Mutating a nanobody against a Ferrovibrio aryl-sulfate sulfotransferase

The target was an aryl-sulfate sulfotransferase from Ferrovibrio, or possibly one domain of it.

Target sequence: MPTTVKKRSVVVGGHRTSISLEQAFWEALQLMAATEDKTINQMVSDIDAARSGNLSSAIRVWILDRAKEGLLQSTGTAARADLPAGKQEQ

Starting nanobody, numbered sequentially along the chain: QVQLVESGGGSVQAGGSLRLSCAASGVTVSRTAMGWFRQAPGKQREFVAAILVVGDSTYYADSVKGRFTITRDNAKNTMYLQMDSLKPEDTAVYYCNADGGDYDPDSKGYWGQGTQVTVSS

The two are predicted to dock like this:
Amino acid sequence: MPTTVKKRSVVVGGHRTSISLEQAFWEALQLMAATEDKTINQMVSDIDAARSGNLSSAIRVWILDRAKEGLLQSTGTAARADLPAGKQEQ
Amino acid sequence: QVQLVESGGGSVQAGGSLRLSCAASGVTVSRTAMGWFRQAPGKQREFVAAILVVGDSTYYADSVKGRFTITRDNAKNTMYLQMDSLKPEDTAVYYCNADGGDYDPDSKGYWGQGTQVTVSS
């Protein structure tokens, strides 16, 4: 389920194109866009302008970089990382 | 026609608690990534908390982690923000946000009207 790829249309550089991301990455991208007061098209265009390589991969890497800077760190910090220990912090 | 309506704001002394509600219509909260943001006068809007669909994962800004809890009630189609141990710097207008029911990459999502939270020392 979290690994289900969804294909959605975006506009980059005035061109409609499709990108494929897992649902979790779509949700993270939406959160990041809301945080920066941008649309999905604006976010993807900014990532596309700075990318090297495949756009879908660039988006995943970009999301990972932002998660390391704060987002995932905010919810479960080191405790969530490797060993999913107990029941608390989810 | 998505509508988000915040409520539950008010004035409280530092150390107090408030619970904000975001009643949604036009989207199903269990199938929509949602979040809380806040804006103090003269400052940019900042992220507070989010709850995602995948795994019901929650995320918090460092400034509120451990004090605020985001939840949702699917039966009432409502998202909540429980705010404990409030500080004067938490004073702001709080907005709820949703990405909407239909995918629209030109949308900035949907935002409520905001509810004022004032924390006095």

All structures and effects on binding were computed, and none has been tested by experiment.

1. The first variant, V53N, replaced a CDR2 valine that packed against target E27 and hydrogen-bonded to it through the backbone. It scored about level with the starting design, which remained the parent. Asparagine kept the backbone bond but lost the packing, and the nanobody shifted, trading some contacts for others around target L31. The valine side chain appeared dispensable.

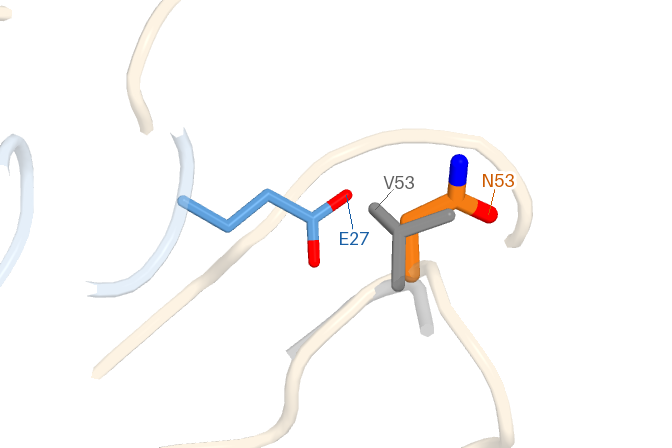
V53N beside target E27, with the old side chain in gray, the new one in orange and target residues in blue. In every panel, a dashed line is a polar contact in that particular model; the text follows the consensus of the predictions, so the two can differ.

2. P105H/S107Q changed two CDR3 residues. P105 packed against target I40 and N41 and formed backbone hydrogen bonds with them, while S107 only grazed target T39 and I40. The variant scored below the parent and was dropped. No reliable binding pose emerged. Histidine may have been too bulky for the close backbone pairing, but the two mutations could not be separated.

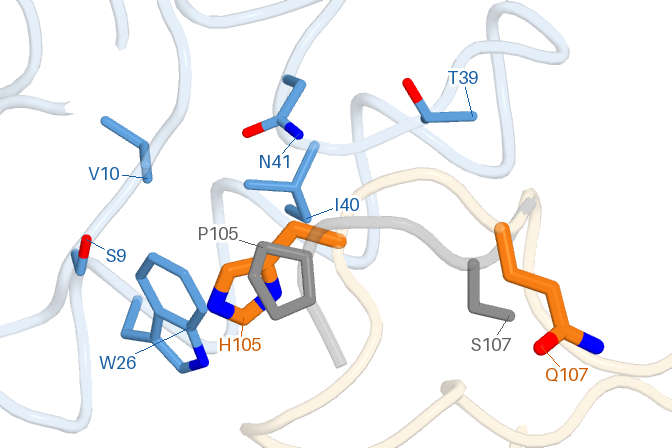
P105H/S107Q near target W26, T39, I40 and N41.

3. L52W/K108Y put aromatic rings in CDR2 and CDR3. L52 had rested against target E27, while K108 lay along target D37, K38 and T39, forming a salt bridge and a hydrogen bond with D37. Predicted binding was far weaker, and the parent was kept. The complex could not be modeled with confidence, so crowding by either ring and loss of the lysine's interactions all remained possible causes.

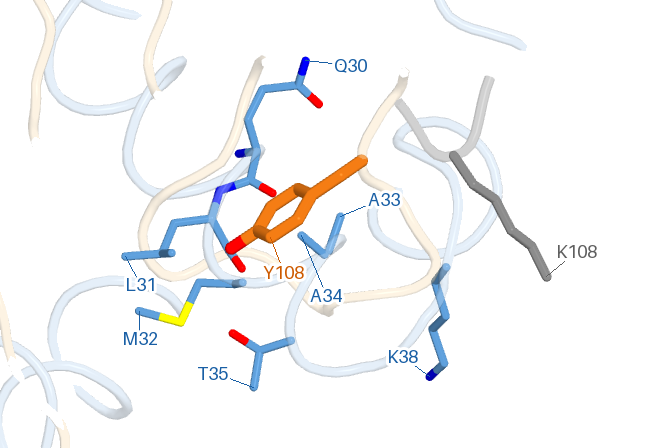
K108Y overlaid on the parent's pose, near target A34, T35 and K38.

4. K108H changed only the lysine that paired with target D37. Predicted binding was essentially unchanged, and lysine was retained. In a shifted pose, histidine hydrogen-bonded to D37 and still packed against target K38 and T39. The salt bridge therefore seemed replaceable by another polar contact.

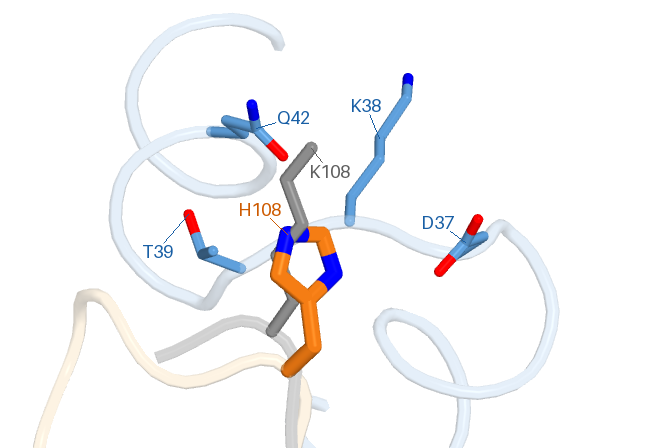
K108H with target D37, K38, T39 and Q42.

5. S107R lengthened the CDR3 serine that lightly touched target T39 and I40. The calculation favored this variant, and it became the parent. Arginine only brushed T39, and neighboring nanobody K108 stopped packing on that residue. These contacts did not explain the gain.

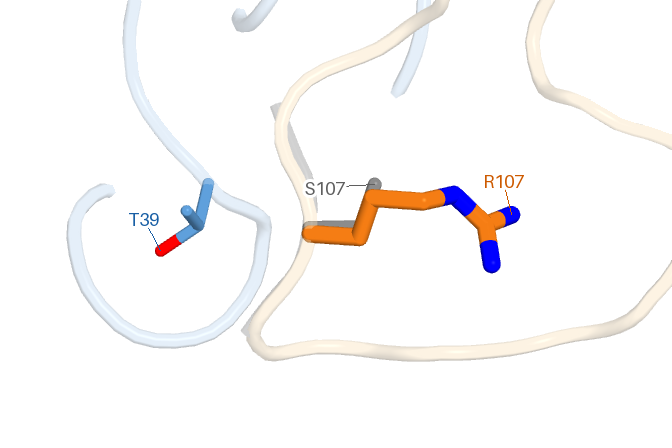
S107R beside target T39.

6. D99K reversed the charge of a CDR3 aspartate that packed against and hydrogen-bonded to target Q30. It scored below the parent and was discarded. With no dependable pose to inspect, the cause was uncertain, though a positive charge may have been poorly suited to the largely uncharged helix surface near Q30.

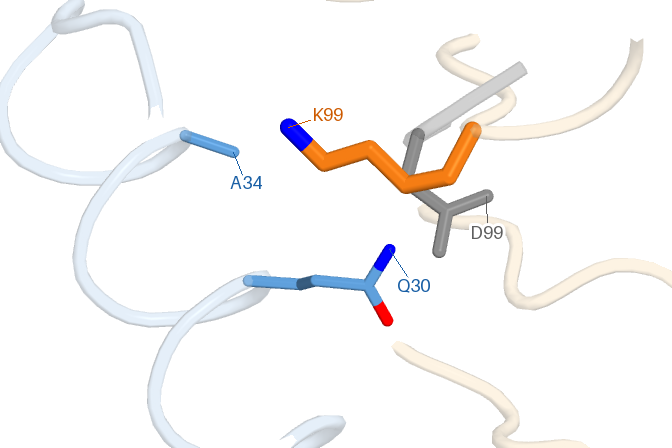
D99K near target Q30 and A34.

7. A50V enlarged a CDR2 alanine that packed against target L31. Predicted binding was weaker, so alanine stayed. Valine touched the same leucine and gained no new partner. The extra nonpolar bulk apparently offered no benefit, although the contacts did not reveal why it carried a cost.

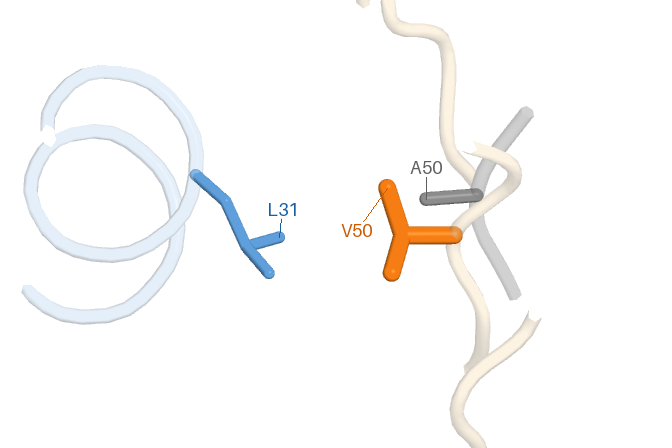
A50V against target L31.

8. S57D placed a negative charge at a CDR2 position that had no consistent contact with the target. The variant scored about the same as the parent and was not adopted. Although the pose moved, aspartate found no steady partner either, suggesting that this position lay outside the working interface.

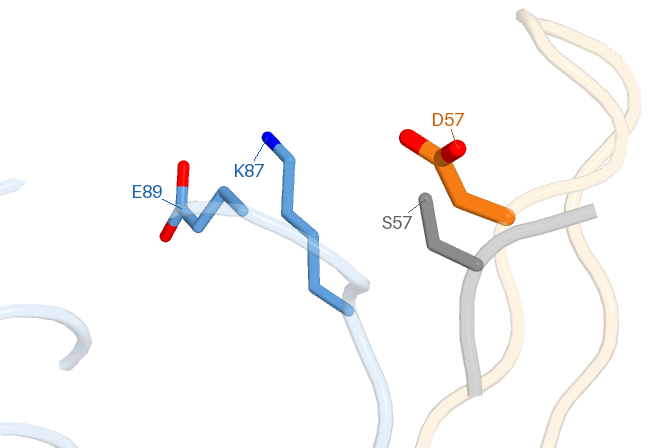
S57D with target K87 and E89.

9. G55R/D99F changed a CDR2 glycine with no steady target contact and the CDR3 aspartate that bonded to target Q30. Predicted binding was stronger, and both mutations were carried forward. F99 packed against target Q30, L31 and A34, whereas R55 just reached target P2. As the pose shifted, nanobody G100 and D102 gained hydrogen bonds to target Q30 and W26, respectively, and nanobody Y103 lost its contacts with target R8 and S9. Covering the nonpolar helix face was a plausible source of the gain, but neither mutation was tested alone.

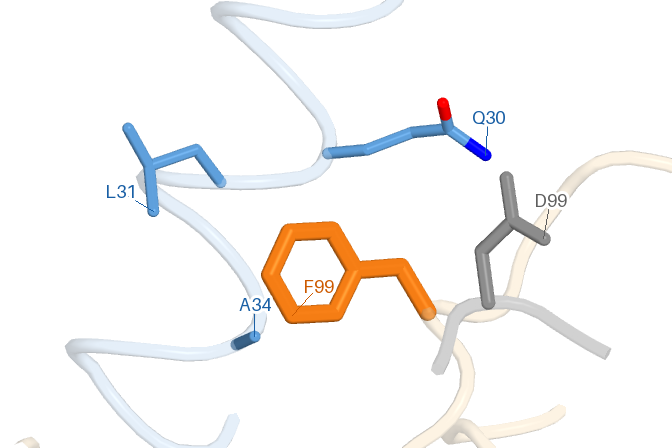
D99F with target Q30, L31 and A34.

10. A50T/D102N altered the CDR2 alanine, now barely in contact with target L31, and a CDR3 aspartate that hydrogen-bonded to target W26 and Q30. The calculation showed no clear preference, and the parent stood. In a shifted pose, threonine packed on L31 while nanobody Y59 lost its contact there. Asparagine preserved both hydrogen bonds, which suggested that they did not require a charge.

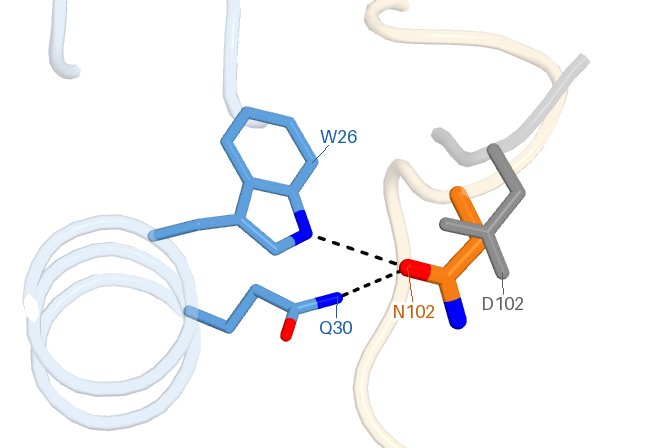
D102N with target W26 and Q30.

11. F99M exchanged the ring lying across target Q30, L31 and A34 for a flexible nonpolar chain. It scored on a par with the parent, which kept its phenylalanine. The pose adjusted, and methionine covered Q30 and L31 without packing on A34. Nonpolar bulk thus seemed to matter more here than aromaticity.

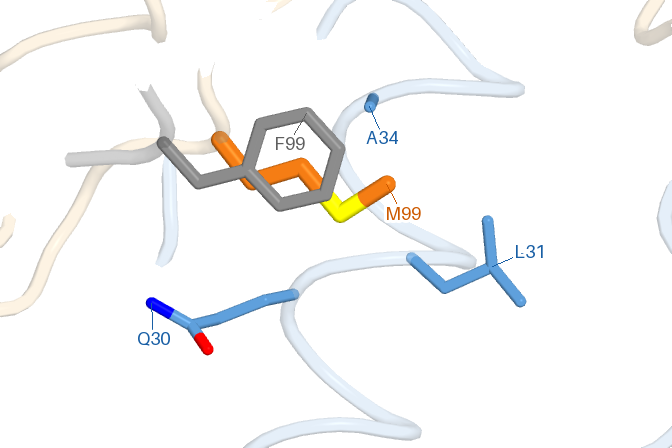
F99M with target Q30, L31 and A34.

12. R55D/F99G reversed the charge next to target P2 and removed the side chain covering target Q30, L31 and A34. The pair was disfavored by the calculation and set aside. D55 still grazed P2, but G99 scarcely touched Q30, and nanobody V54 lost its packing on target Q23 and E27. The result fitted a need for bulk at position 99, although the new negative charge might also have contributed.

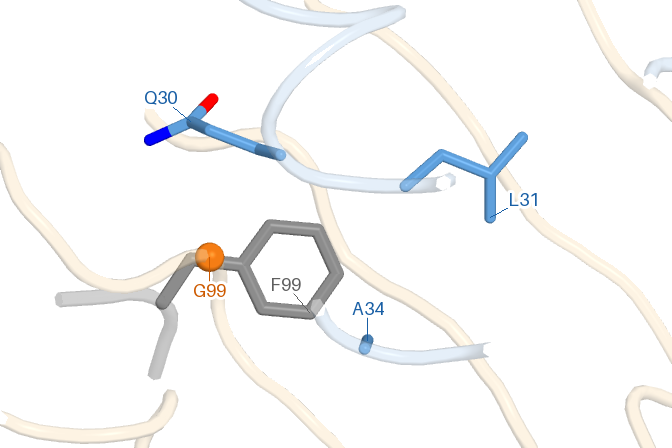
F99G near target Q30, L31 and A34.

13. L52N substituted a polar residue of similar size for the CDR2 leucine resting on target E27. It scored below the parent and went no further. Asparagine still packed against E27, so the difference probably lay in chemistry: an amide is more costly to withdraw from water than a hydrocarbon side chain.

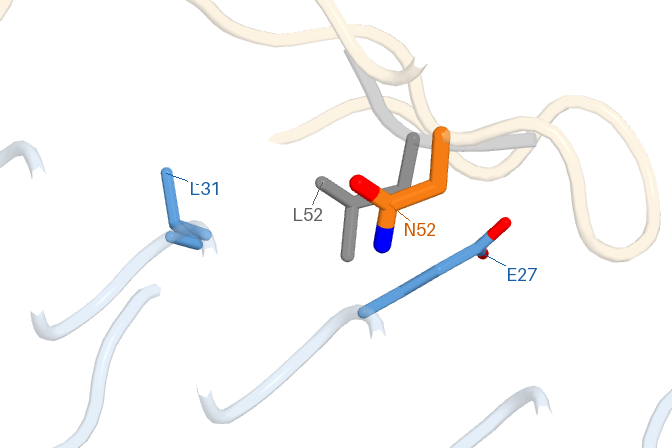
L52N near target E27 and L31.

14. L52D/R55E introduced acidic residues in place of the leucine on target E27 and the arginine near target P2. Predicted binding was much weaker, and both mutations were rejected. D52 sat close to the like-charged E27, while E55 barely reached target M1. The pose shifted, nanobody V54 lost its packing on E27, and nanobody K108 lost its salt bridge to target D37. Repulsion from E27 was a likely cause, though the share due to each mutation was unknown.

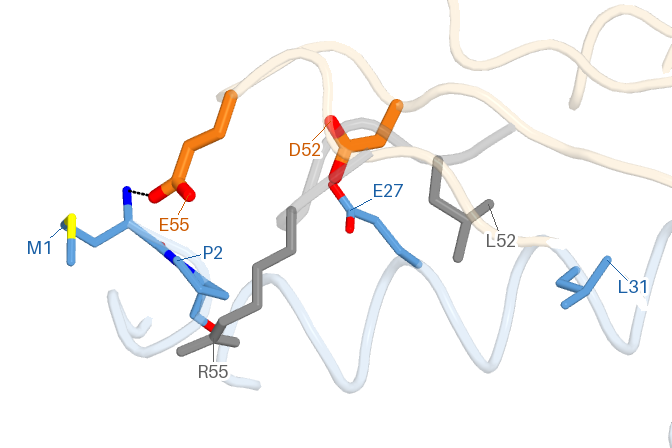
L52D/R55E with target M1, P2, E27 and L31.

15. P105T replaced the CDR3 proline that packed on target V10, I40 and N41 and paired with the backbone of the latter two. This variant scored above the parent and took its place. Threonine kept the backbone pairing, packed against target W26 and I40, and added hydrogen bonding to N41. Unlike proline, it offered a backbone NH and a hydroxyl, which probably suited this polar site. The accompanying shift may also have helped, as nanobody D102 gave up its bond to target Q30 and formed salt bridges with target K6 and R8.

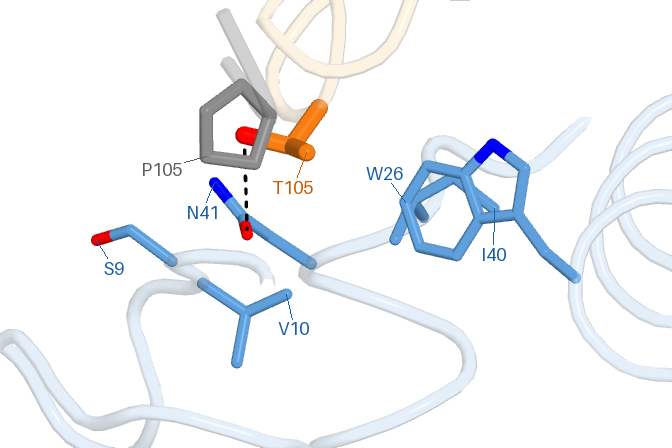
P105T with target V10, W26, I40 and N41.

16. Y59E changed a CDR2 tyrosine that had no steady target contact in the current parent. Predicted binding hardly changed, and tyrosine was kept. Glutamate also made no lasting contact, and the shifted pose separated nanobody F99 from target A34. Position 59 appeared to contribute little at this stage.

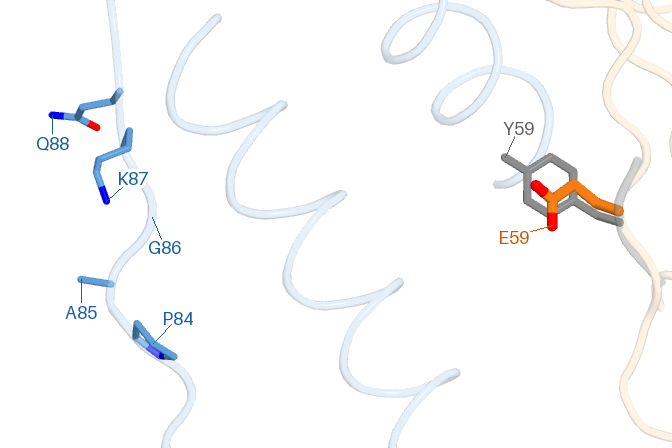
Y59E with target residues P84 through Q88.

17. T105Q lengthened the polar residue that packed on target W26 and I40 and hydrogen-bonded to target N41. The calculation disfavored it, leaving threonine in place. Glutamine retained the packing and backbone pairing, but in a shifted pose it bonded to the backbone of target S9 and lost the additional bonds to N41. A short side chain seemed better placed to engage N41, consistent with the earlier histidine-containing variant.

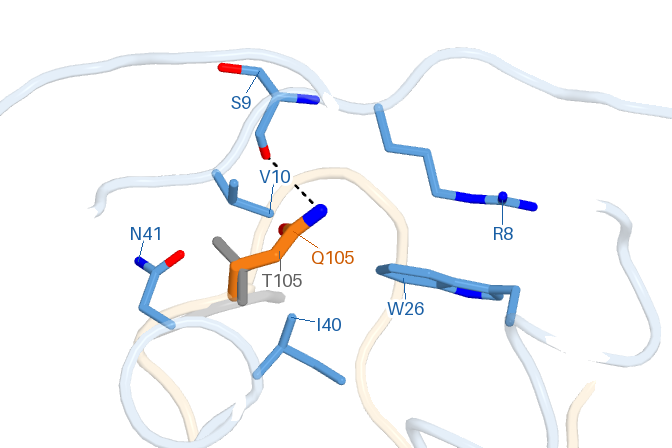
T105Q with target S9, W26, I40 and N41.

18. L52F enlarged the CDR2 leucine whose packing was confined to target E27. Predicted binding was stronger, and the variant became the parent. With a shift in pose, the ring spread across target E27, A28 and L31. Phenylalanine probably covered more of the helix without the penalty of a polar or acidic group. Bulk alone was no guarantee, since the still larger tryptophan had scored poorly, albeit alongside K108Y.

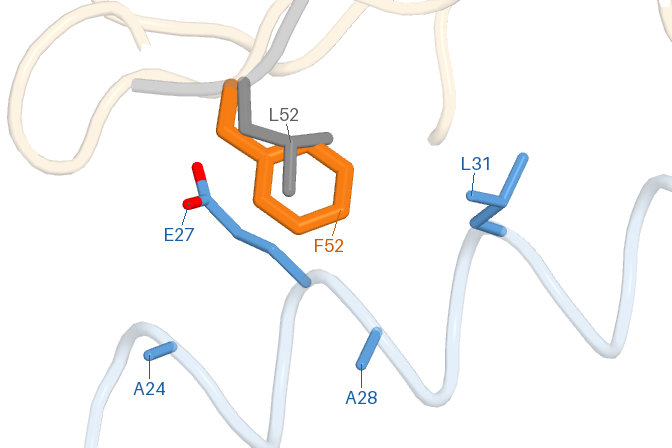
L52F with target E27, A28 and L31.

19. G100M added a side chain to the CDR3 glycine whose backbone hydrogen-bonded to target Q30. It scored far below the parent and was not kept. The bond to Q30 survived, but CDR2 suffered: F52 lost its packing on target A28, and V53 and V54 lost their backbone bonds to target E27. Glycine's small size or conformational freedom may have been needed for both loops to seat together.

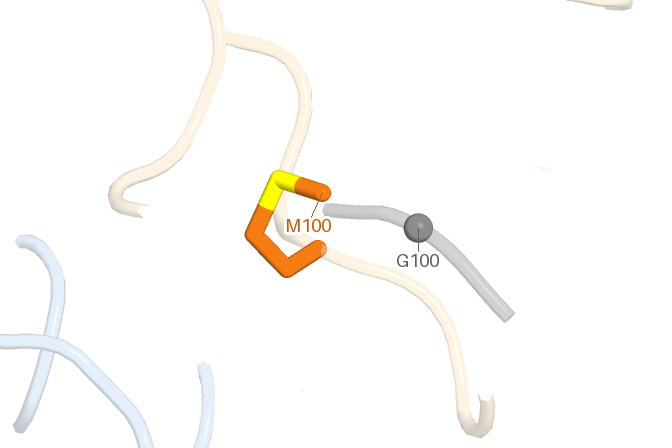
Close-up of G100M, with no target residue near enough to be drawn.

The best design was the variant from step 18, which carried L52F/G55R/D99F/P105T/S107R. It scored far above the starting nanobody, and its interface was modeled with confidence.

Final sequence: QVQLVESGGGSVQAGGSLRLSCAASGVTVSRTAMGWFRQAPGKQREFVAAIFVVRDSTYYADSVKGRFTITRDNAKNTMYLQMDSLKPEDTAVYYCNAFGGDYDTDRKGYWGQGTQVTVSS

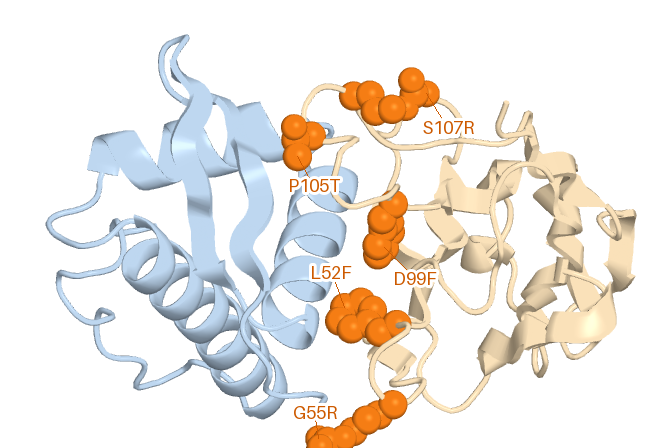
The final complex, with the target in pale blue, the nanobody in pale orange and the side chains that differ from the start as orange spheres.

Taken together, the predictions favored nonpolar coverage of the target helix from E27 to T35. Phenylalanine suited nanobody position 52, and phenylalanine or methionine suited position 99, with framework F37 and F47 packing along the same helix. Backbone hydrogen bonds from nanobody V53 and V54 to target E27, and from G100 to target Q30, accompanied this packing.

Beyond that helix, the calculations favored threonine at nanobody position 105, paired with target I40 and N41. Nanobody D102 met the basic target residues K6 and R8, while lysine or histidine at position 108 supplied a polar partner for target D37. Arginines at nanobody positions 55 and 107 were retained without a clear structural explanation, and positions 57 and 59 tolerated acidic residues.

The predictions argued against polar or acidic residues at nanobody position 52, valine at 50, lysine or loss of bulk at 99, and longer side chains at 105, although some of this evidence came from paired mutations. The largest penalty from a single mutation came from placing methionine at position 100, where glycine was favored.